# Substitutions in a nanobody against an RHS repeat protein

The target is an RHS repeat domain-containing protein from Pasteurellaceae.

Target sequence: MFRYDKVGRLIEQRQWQMNDSGLANSQVISYQYDKNGNRTKLTLPNKDELRYLYYGSGYLSAIKYNDNLITEISRDKLHQEISRSQGV

Starting nanobody, numbered sequentially along the chain: EVQLVESGGGLVQPGGSLRLSCTTSTSLSNLILIGWYRQAPGKQRELVASIFINGLIKYADSMKGRFTISRDNARNTVFLEMNNLTTEDTAVYYCNAIRALLRPGFDDYWGQGTQVTVSS

The two are predicted to dock like this:
Amino acid sequence: MFRYDKVGRLIEQRQWQMNDSGLANSQVISYQYDKNGNRTKLTLPNKDELRYLYYGSGYLSAIKYNDNLITEISRDKLHQEISRSQGV
Amino acid sequence: EVQLVESGGGLVQPGGSLRLSCTTSTSLSNLILIGWYRQAPGKQRELVASIFINGLIKYADSMKGRFTISRDNARNTVFLEMNNLTTEDTAVYYCNAIRALLRPGFDDYWGQGTQVTVSS
Repeated sequence: MFRYDKVGRLIEQRQWQMNDSGLANSQVISYQYDKNGNRTKLTLPNKDELRYLYYGSGYLSAIKYNDNLITEISRDKLHQEISRSQGV
Repeated sequence: EVQLVESGGGLVQPGGSLRLSCTTSTSLSNLILIGWYRQAPGKQRELVASIFINGLIKYADSMKGRFTISRDNARNTVFLEMNNLTTEDTAVYYCNAIRALLRPGFDDYWGQGTQVTVSS
């Protein structure tokens, strides 16, 4: 099952799965966007969050998992990637 | 595609110990999170322990003090040391890993599971 906001962007994805006892579980992924249409947050089925941080019109500068920075991108004056760090 | 292979499950007496292993087909540095979930018959899957890419560790409250998660980056392997086991620890234990994508999204990988049975 898919849900969309009024401008047609995906905001929720739900999928059902059965366990060994035949009980149904749902897996929910939800999405948030900024005013420029960049996807800024995913909420995973385990309720953890991936956050994507941008500057300008949509240049990715960082990814966070919950409160932890996992990726950081440095860019030059033309917004080209200079370097990328992972895991810190 | 990332593959996860669990091993080390089996039958153990109450009070006993087991060590589970999960070997990945990719470097652990490519995964933002790797760890263990378990599912007993008729129950929902629950977190046991996980290691974040920067080394931070999270345990479910009920496992704190009895279970220890660790990793060996050179062998692309994550371990779960389980001590003082009870019949309530009987479950299939699954390795789980997450990779974050630069195009906003994630990949979620699961192993096939390894059975742990605690019985006298």

All structures and binding effects are computed, not measured.

Trial 1. If L were changed to F at position 56, in CDR2 of the starting design, predicted binding would be about the same. L56 only grazes target N68, so it may have little to lose, although the phenylalanine's placement is uncertain. The starting design remains the template, meaning the best design so far.

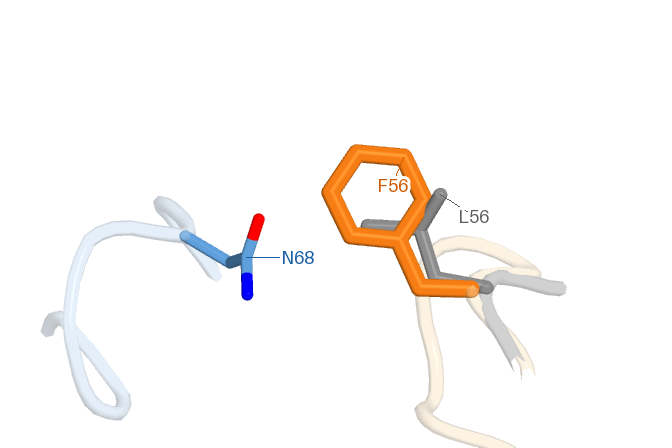
L to F at position 56, with the old side chain gray, the new one orange and target N68 blue. These views use one predicted model apiece and draw its polar contacts as dashes; the text follows the consensus of the predictions, so the two can differ.

Trial 2. Relative to the template, a variant with N to I at position 54 and F to Y at position 106 is predicted to bind less well. N54 in CDR2 hardly meets target N68, whereas F106 in CDR3 rests on target I29, L42, L44 and L50. A hydroxyl may suit that hydrophobic patch poorly, but the variant has no reliable pose and either substitution could be responsible.

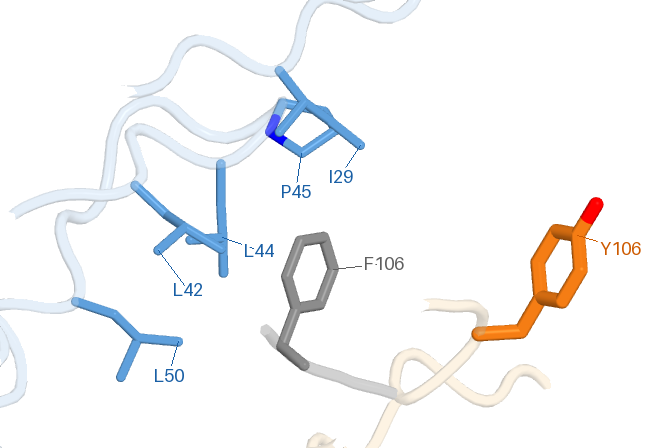
F to Y at position 106, overlaid on the template's pose, with target I29, L42, L44, P45 and L50.

Trial 3. When F to P at position 106 is introduced alone, predicted binding weakens. The new contacts are uncertain, but proline is probably too small to cover the patch under the aromatic ring, and it also constrains the loop's backbone.

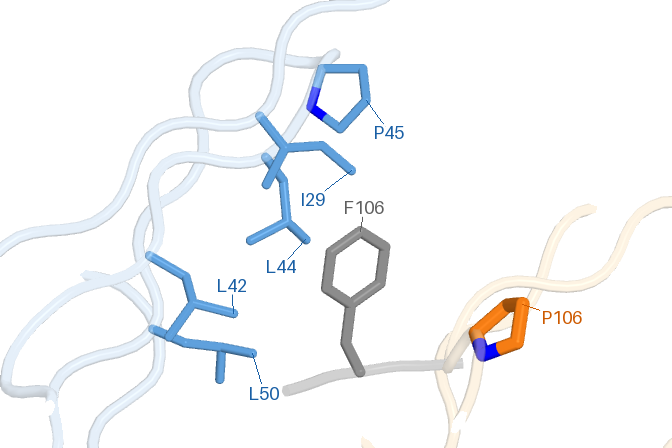
F to P at position 106, overlaid on the template's pose, with target I29, L42, L44, P45 and L50.

Trial 4. Combining I to N at position 98 with L to I at position 101 appears to compromise modelled binding. In CDR3, I98 lies against target L44, and the L101 backbone hydrogen-bonds to target Y52. Asparagine may forfeit a hydrophobic contact, or isoleucine's branch near the backbone may disturb the bond. No dependable structure distinguishes these possibilities.

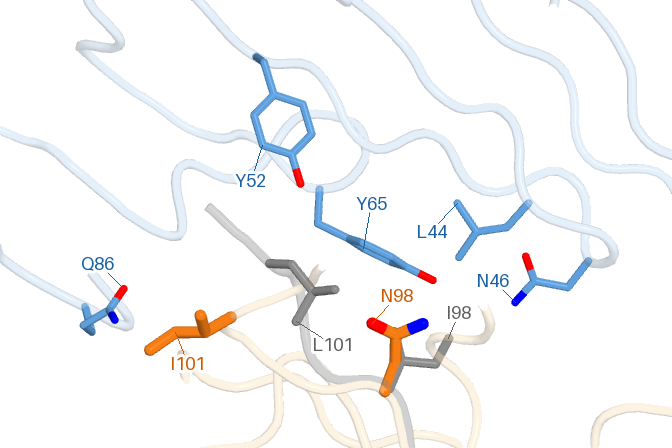
I to N at position 98 and L to I at position 101, overlaid on the template's pose near target L44, Y52 and Y65.

Trial 5. With L to F at position 33 and P to H at position 104, binding is expected to suffer. L33 in CDR1 touches target Y65, while P104 in CDR3 sits against target R39 and Y52 and makes a backbone hydrogen bond to that arginine. Either larger ring might crowd its site, though the variant cannot be placed reliably.

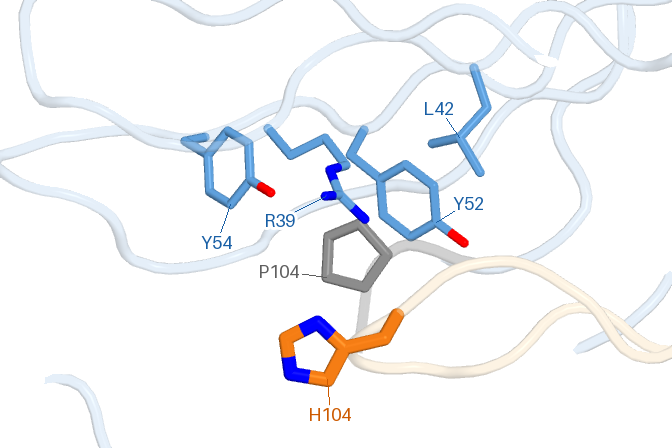
P to H at position 104, overlaid on the template's pose, with target R39, L42, Y52 and Y54.

Trial 6. Relative to the template, a variant with F to V at position 52 and L to K at position 101 is predicted to bind better. F52 in CDR2 contacts target Y65, N68 and I70, of which valine keeps only Y65. K101 retains the hydrogen bond to target Y52, which runs through the binder's backbone. Elsewhere, binder L102 gains contact with target L60, and framework G42 loses its backbone bond to target S21. The smaller valine may let the loops settle differently, but neither substitution is isolated. Both enter the template.

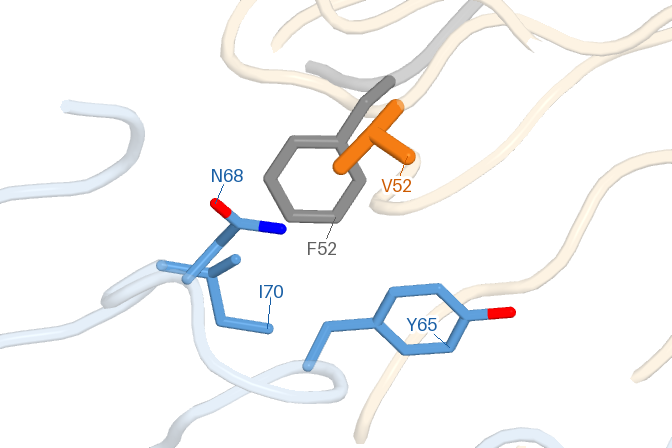
F to V at position 52, with target Y65, N68 and I70.

Trial 7. When N to Q at position 54 and G to W at position 105 are introduced, predicted binding falls sharply. In this template, N54 touches and hydrogen-bonds to target N68, and the G105 backbone in CDR3 bonds to target Y52. The variant's pose is unresolved, but glutamine may overreach its partner, and tryptophan may not fit a turn shaped around glycine.

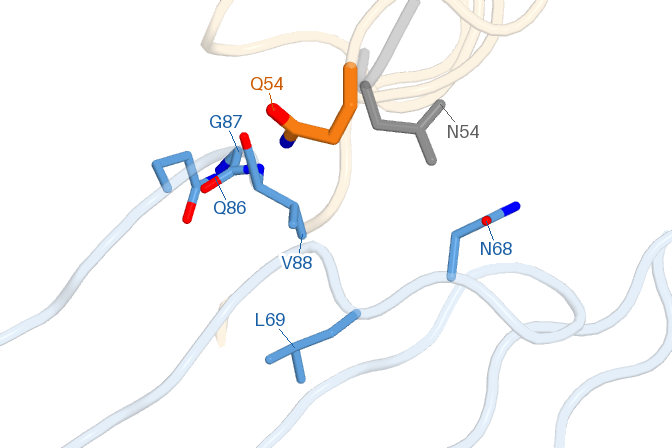
N to Q at position 54, overlaid on the template's pose near target N68, L69 and G87.

Trial 8. Pairing I to E at position 98 with A to P at position 100 appears to compromise computed binding severely. These CDR3 residues rest on target L44 and L50, respectively. A charge beside leucine and a proline-distorted backbone are both plausible causes, with no trustworthy pose to confirm either.

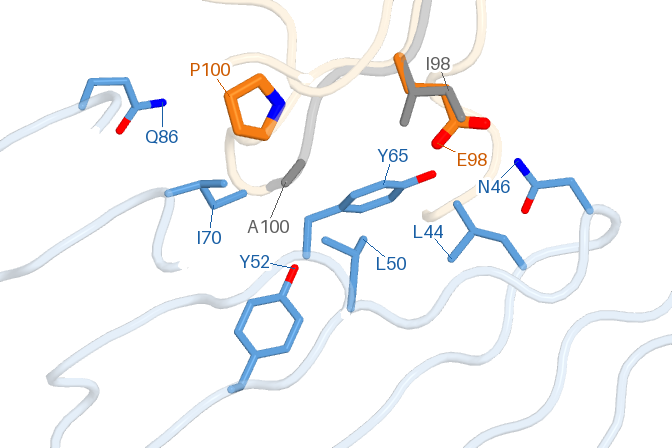
I to E at position 98 and A to P at position 100, overlaid on the template's pose near target L44, L50 and Y65.

Trial 9. With I to P at position 53 and L to Q at position 102, binding is expected to be much weaker. I53 in CDR2 meets target I70 and G87, and L102 in CDR3 meets target L60 and R84. The new contacts are unknown, but proline could reshape CDR2, while glutamine puts a polar amide where a hydrophobic side chain sat.

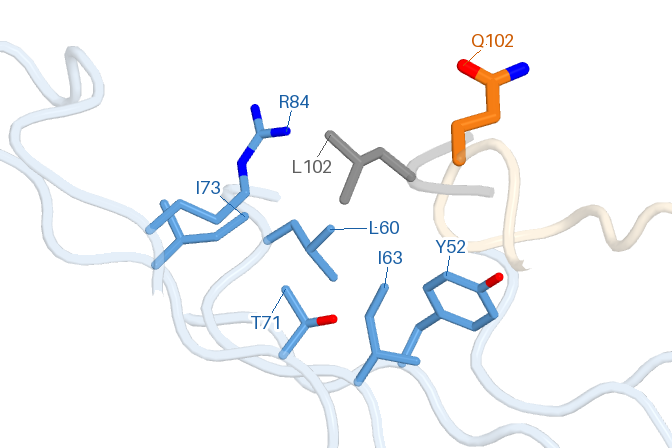
L to Q at position 102, overlaid on the template's pose near target L60, I63 and R84.

Trial 10. Relative to the template, L to Q at position 33 gives weaker predicted binding. Leucine's packing against target Y65 gives way to a hydrogen bond, while binder Q44 and N54 gain contacts with target N25 and V88, respectively. These gains apparently do not compensate, which suggests that this tyrosine is better served by nonpolar contact from position 33.

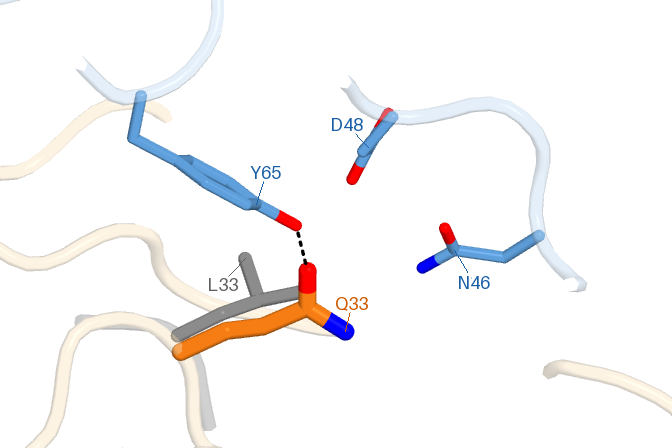
L to Q at position 33, with target N46, D48 and Y65.

Trial 11. When K to L at position 101 and P to W at position 104 are introduced, modelled binding is greatly weakened. The first restores the starting residue, which makes the same backbone bond to target Y52. Suspicion therefore falls on the bulky tryptophan beside target R39 and Y52, though it is neither tested alone nor placed with confidence.

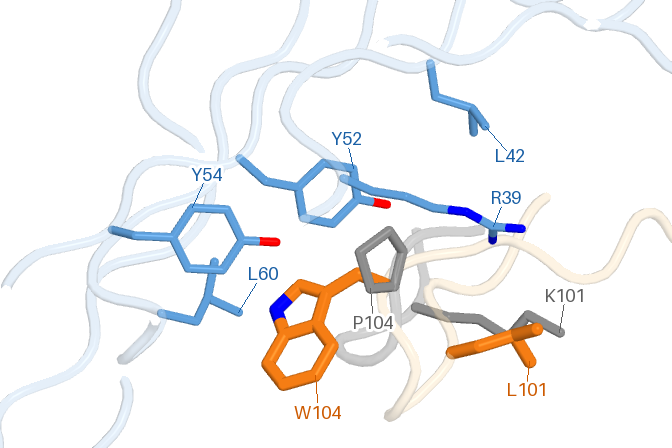
K to L at position 101 and P to W at position 104, near target R39, Y52 and L60.

Trial 12. On its own, P to H at position 104 appears to compromise predicted binding severely. No clear pose emerges, but here the loss belongs to a single position. Proline's compact, rigid ring probably both fits against target R39 and Y52 and holds the loop in shape for its backbone hydrogen bonds.

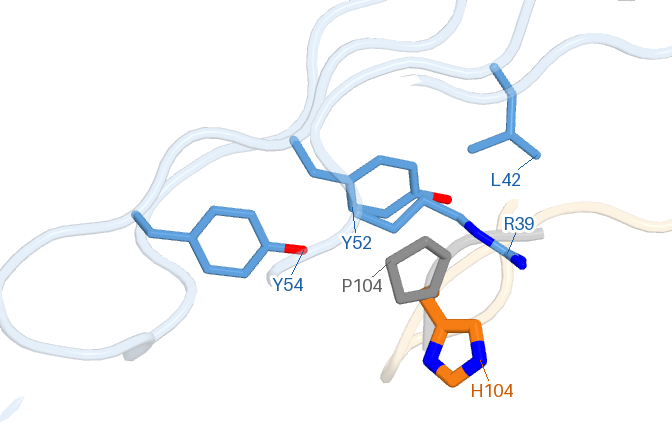
P to H at position 104, overlaid on the template's pose, with target R39, L42, Y52 and Y54.

Trial 13. With K to F at position 101 and P to D at position 104, binding is expected to be far weaker. The fate of the backbone bonds to target Y52 and R39 is uncertain. Aspartate could in principle pair with that arginine, yet the result again fits a need for proline's shape. The phenylalanine may also contribute.

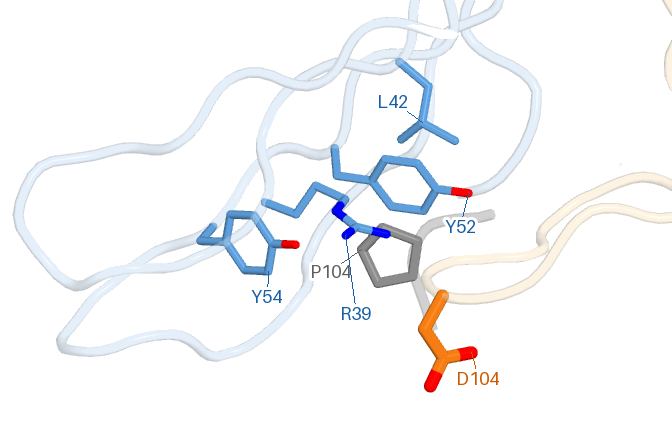
P to D at position 104, overlaid on the template's pose, with target R39, L42, Y52 and Y54.

Trial 14. Relative to the template, I to T at position 32 is predicted to improve binding. I32 in CDR1 contacts target L50, Y65 and I70. The smaller, more polar threonine keeps the latter two, and binder V52 loses touch with target Y65. These losses do not explain the improvement. T32 joins the template.

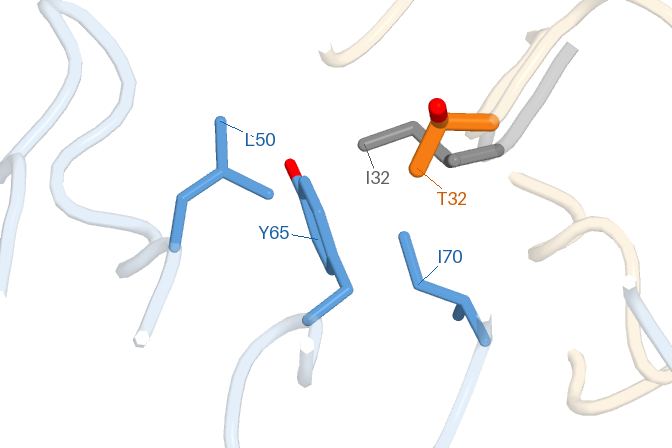
I to T at position 32, with target L50, Y65 and I70.

Trial 15. When N to R at position 30 is introduced, computed binding is essentially unchanged. Neither residue makes a lasting target contact from this CDR1 site, so the added length and charge probably find no partner. The template keeps N30.

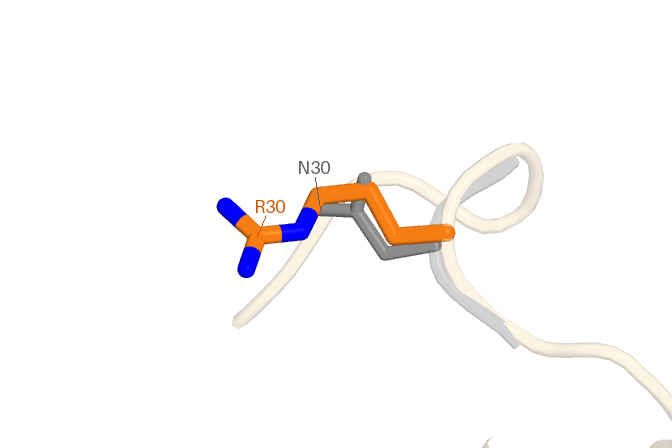
N to R at position 30, with no target residue near enough to be drawn.

Trial 16. Together, L to I at position 102 and F to L at position 106 appear to reduce modelled binding greatly. In the template, L102 lies against target L60 and R84, and F106 against target I29, L42, L44 and P45. Both replacements are hydrophobic, so shape or size probably matters at one or both sites, although the variant's geometry is undetermined.

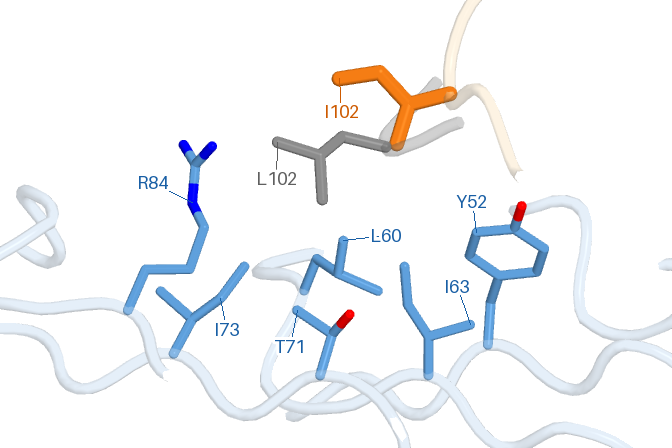
L to I at position 102, overlaid on the template's pose near target L60, I63 and R84.

Trial 17. With L to M at position 56 and I to S at position 98, binding is expected to drop steeply. Methionine, like leucine, only brushes target N68, whereas serine gives up the contact with target L44. Binder T32 also loses target I70, F106 trades target I29 and P45 for L50, and V52 regains target Y65. Serine is the likelier cause, perhaps because I98 supports the surrounding packing.

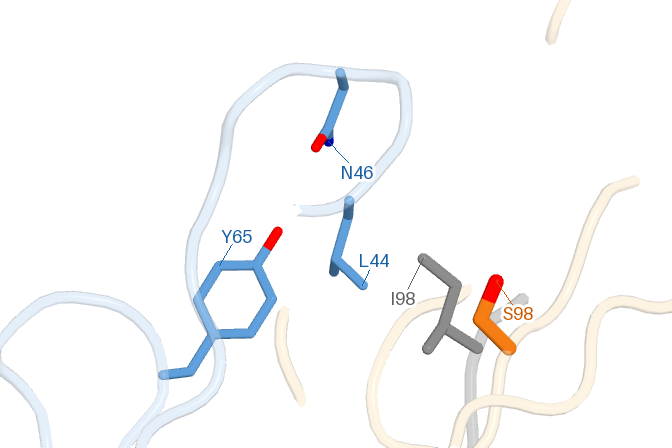
I to S at position 98, with target L44, N46 and Y65.

Trial 18. Relative to the template, L to T at position 56 gives stronger predicted binding. Where leucine scarcely reaches target N68, threonine both rests against it and hydrogen-bonds to it. Binder V52 also gains contact with target N68, and I98 with target Y65. A short side chain with a hydroxyl plausibly suits this amide better than leucine, phenylalanine or methionine does. T56 is carried forward.

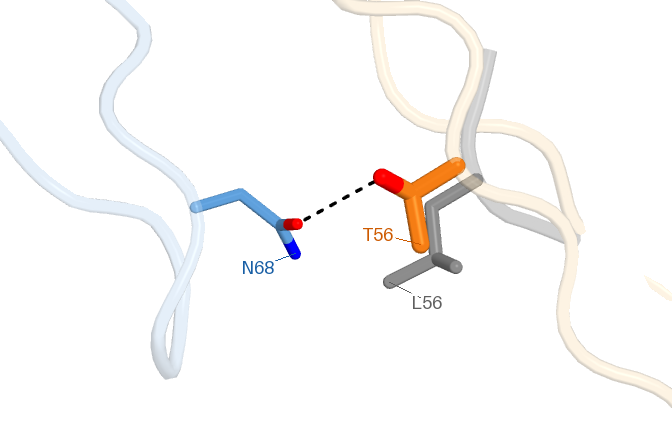
L to T at position 56, with target N68.

The best design combines I to T at position 32, F to V at position 52, L to T at position 56 and L to K at position 101. It is predicted to bind far better than the starting nanobody, with moderate confidence in the modelled interface.

Final sequence: EVQLVESGGGLVQPGGSLRLSCTTSTSLSNLTLIGWYRQAPGKQRELVASIVINGTIKYADSMKGRFTISRDNARNTVFLEMNNLTTEDTAVYYCNAIRAKLRPGFDDYWGQGTQVTVSS

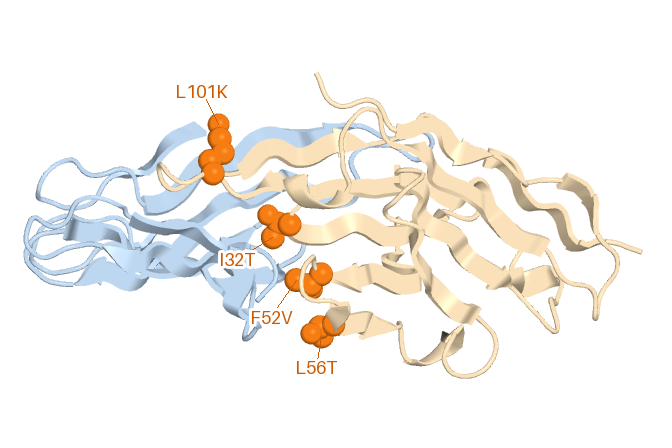
The final complex, with the target pale blue, the binder pale orange and the side chains that differ from the start as orange spheres.

Against this target, the predictions favor a CDR3 that combines hydrophobic packing with backbone hydrogen bonds. Binder I98, A100 and an aromatic F106 cover the surface around target I29, L44, P45 and L50, while the backbones of K101, P104 and G105 engage target Y52 and R39. Single substitutions support keeping P104 and F106. The case for I53, N54, I98, A100, L102 and G105 rests on paired changes, and L102 is not among the final model's main contacts.

In CDR1 and CDR2, the predictions favor leucine at position 33 against target Y65, threonine at position 32 beside target Y65 and I70, and short hydrogen-bonding side chains at positions 54 and 56 facing target N68. V52 and K101 are favored as a pair. The predictions argue against replacing P104, placing polar or charged residues at position 98, trading L33's packing for a hydrogen bond, and treating hydrophobic residues in CDR3 as interchangeable.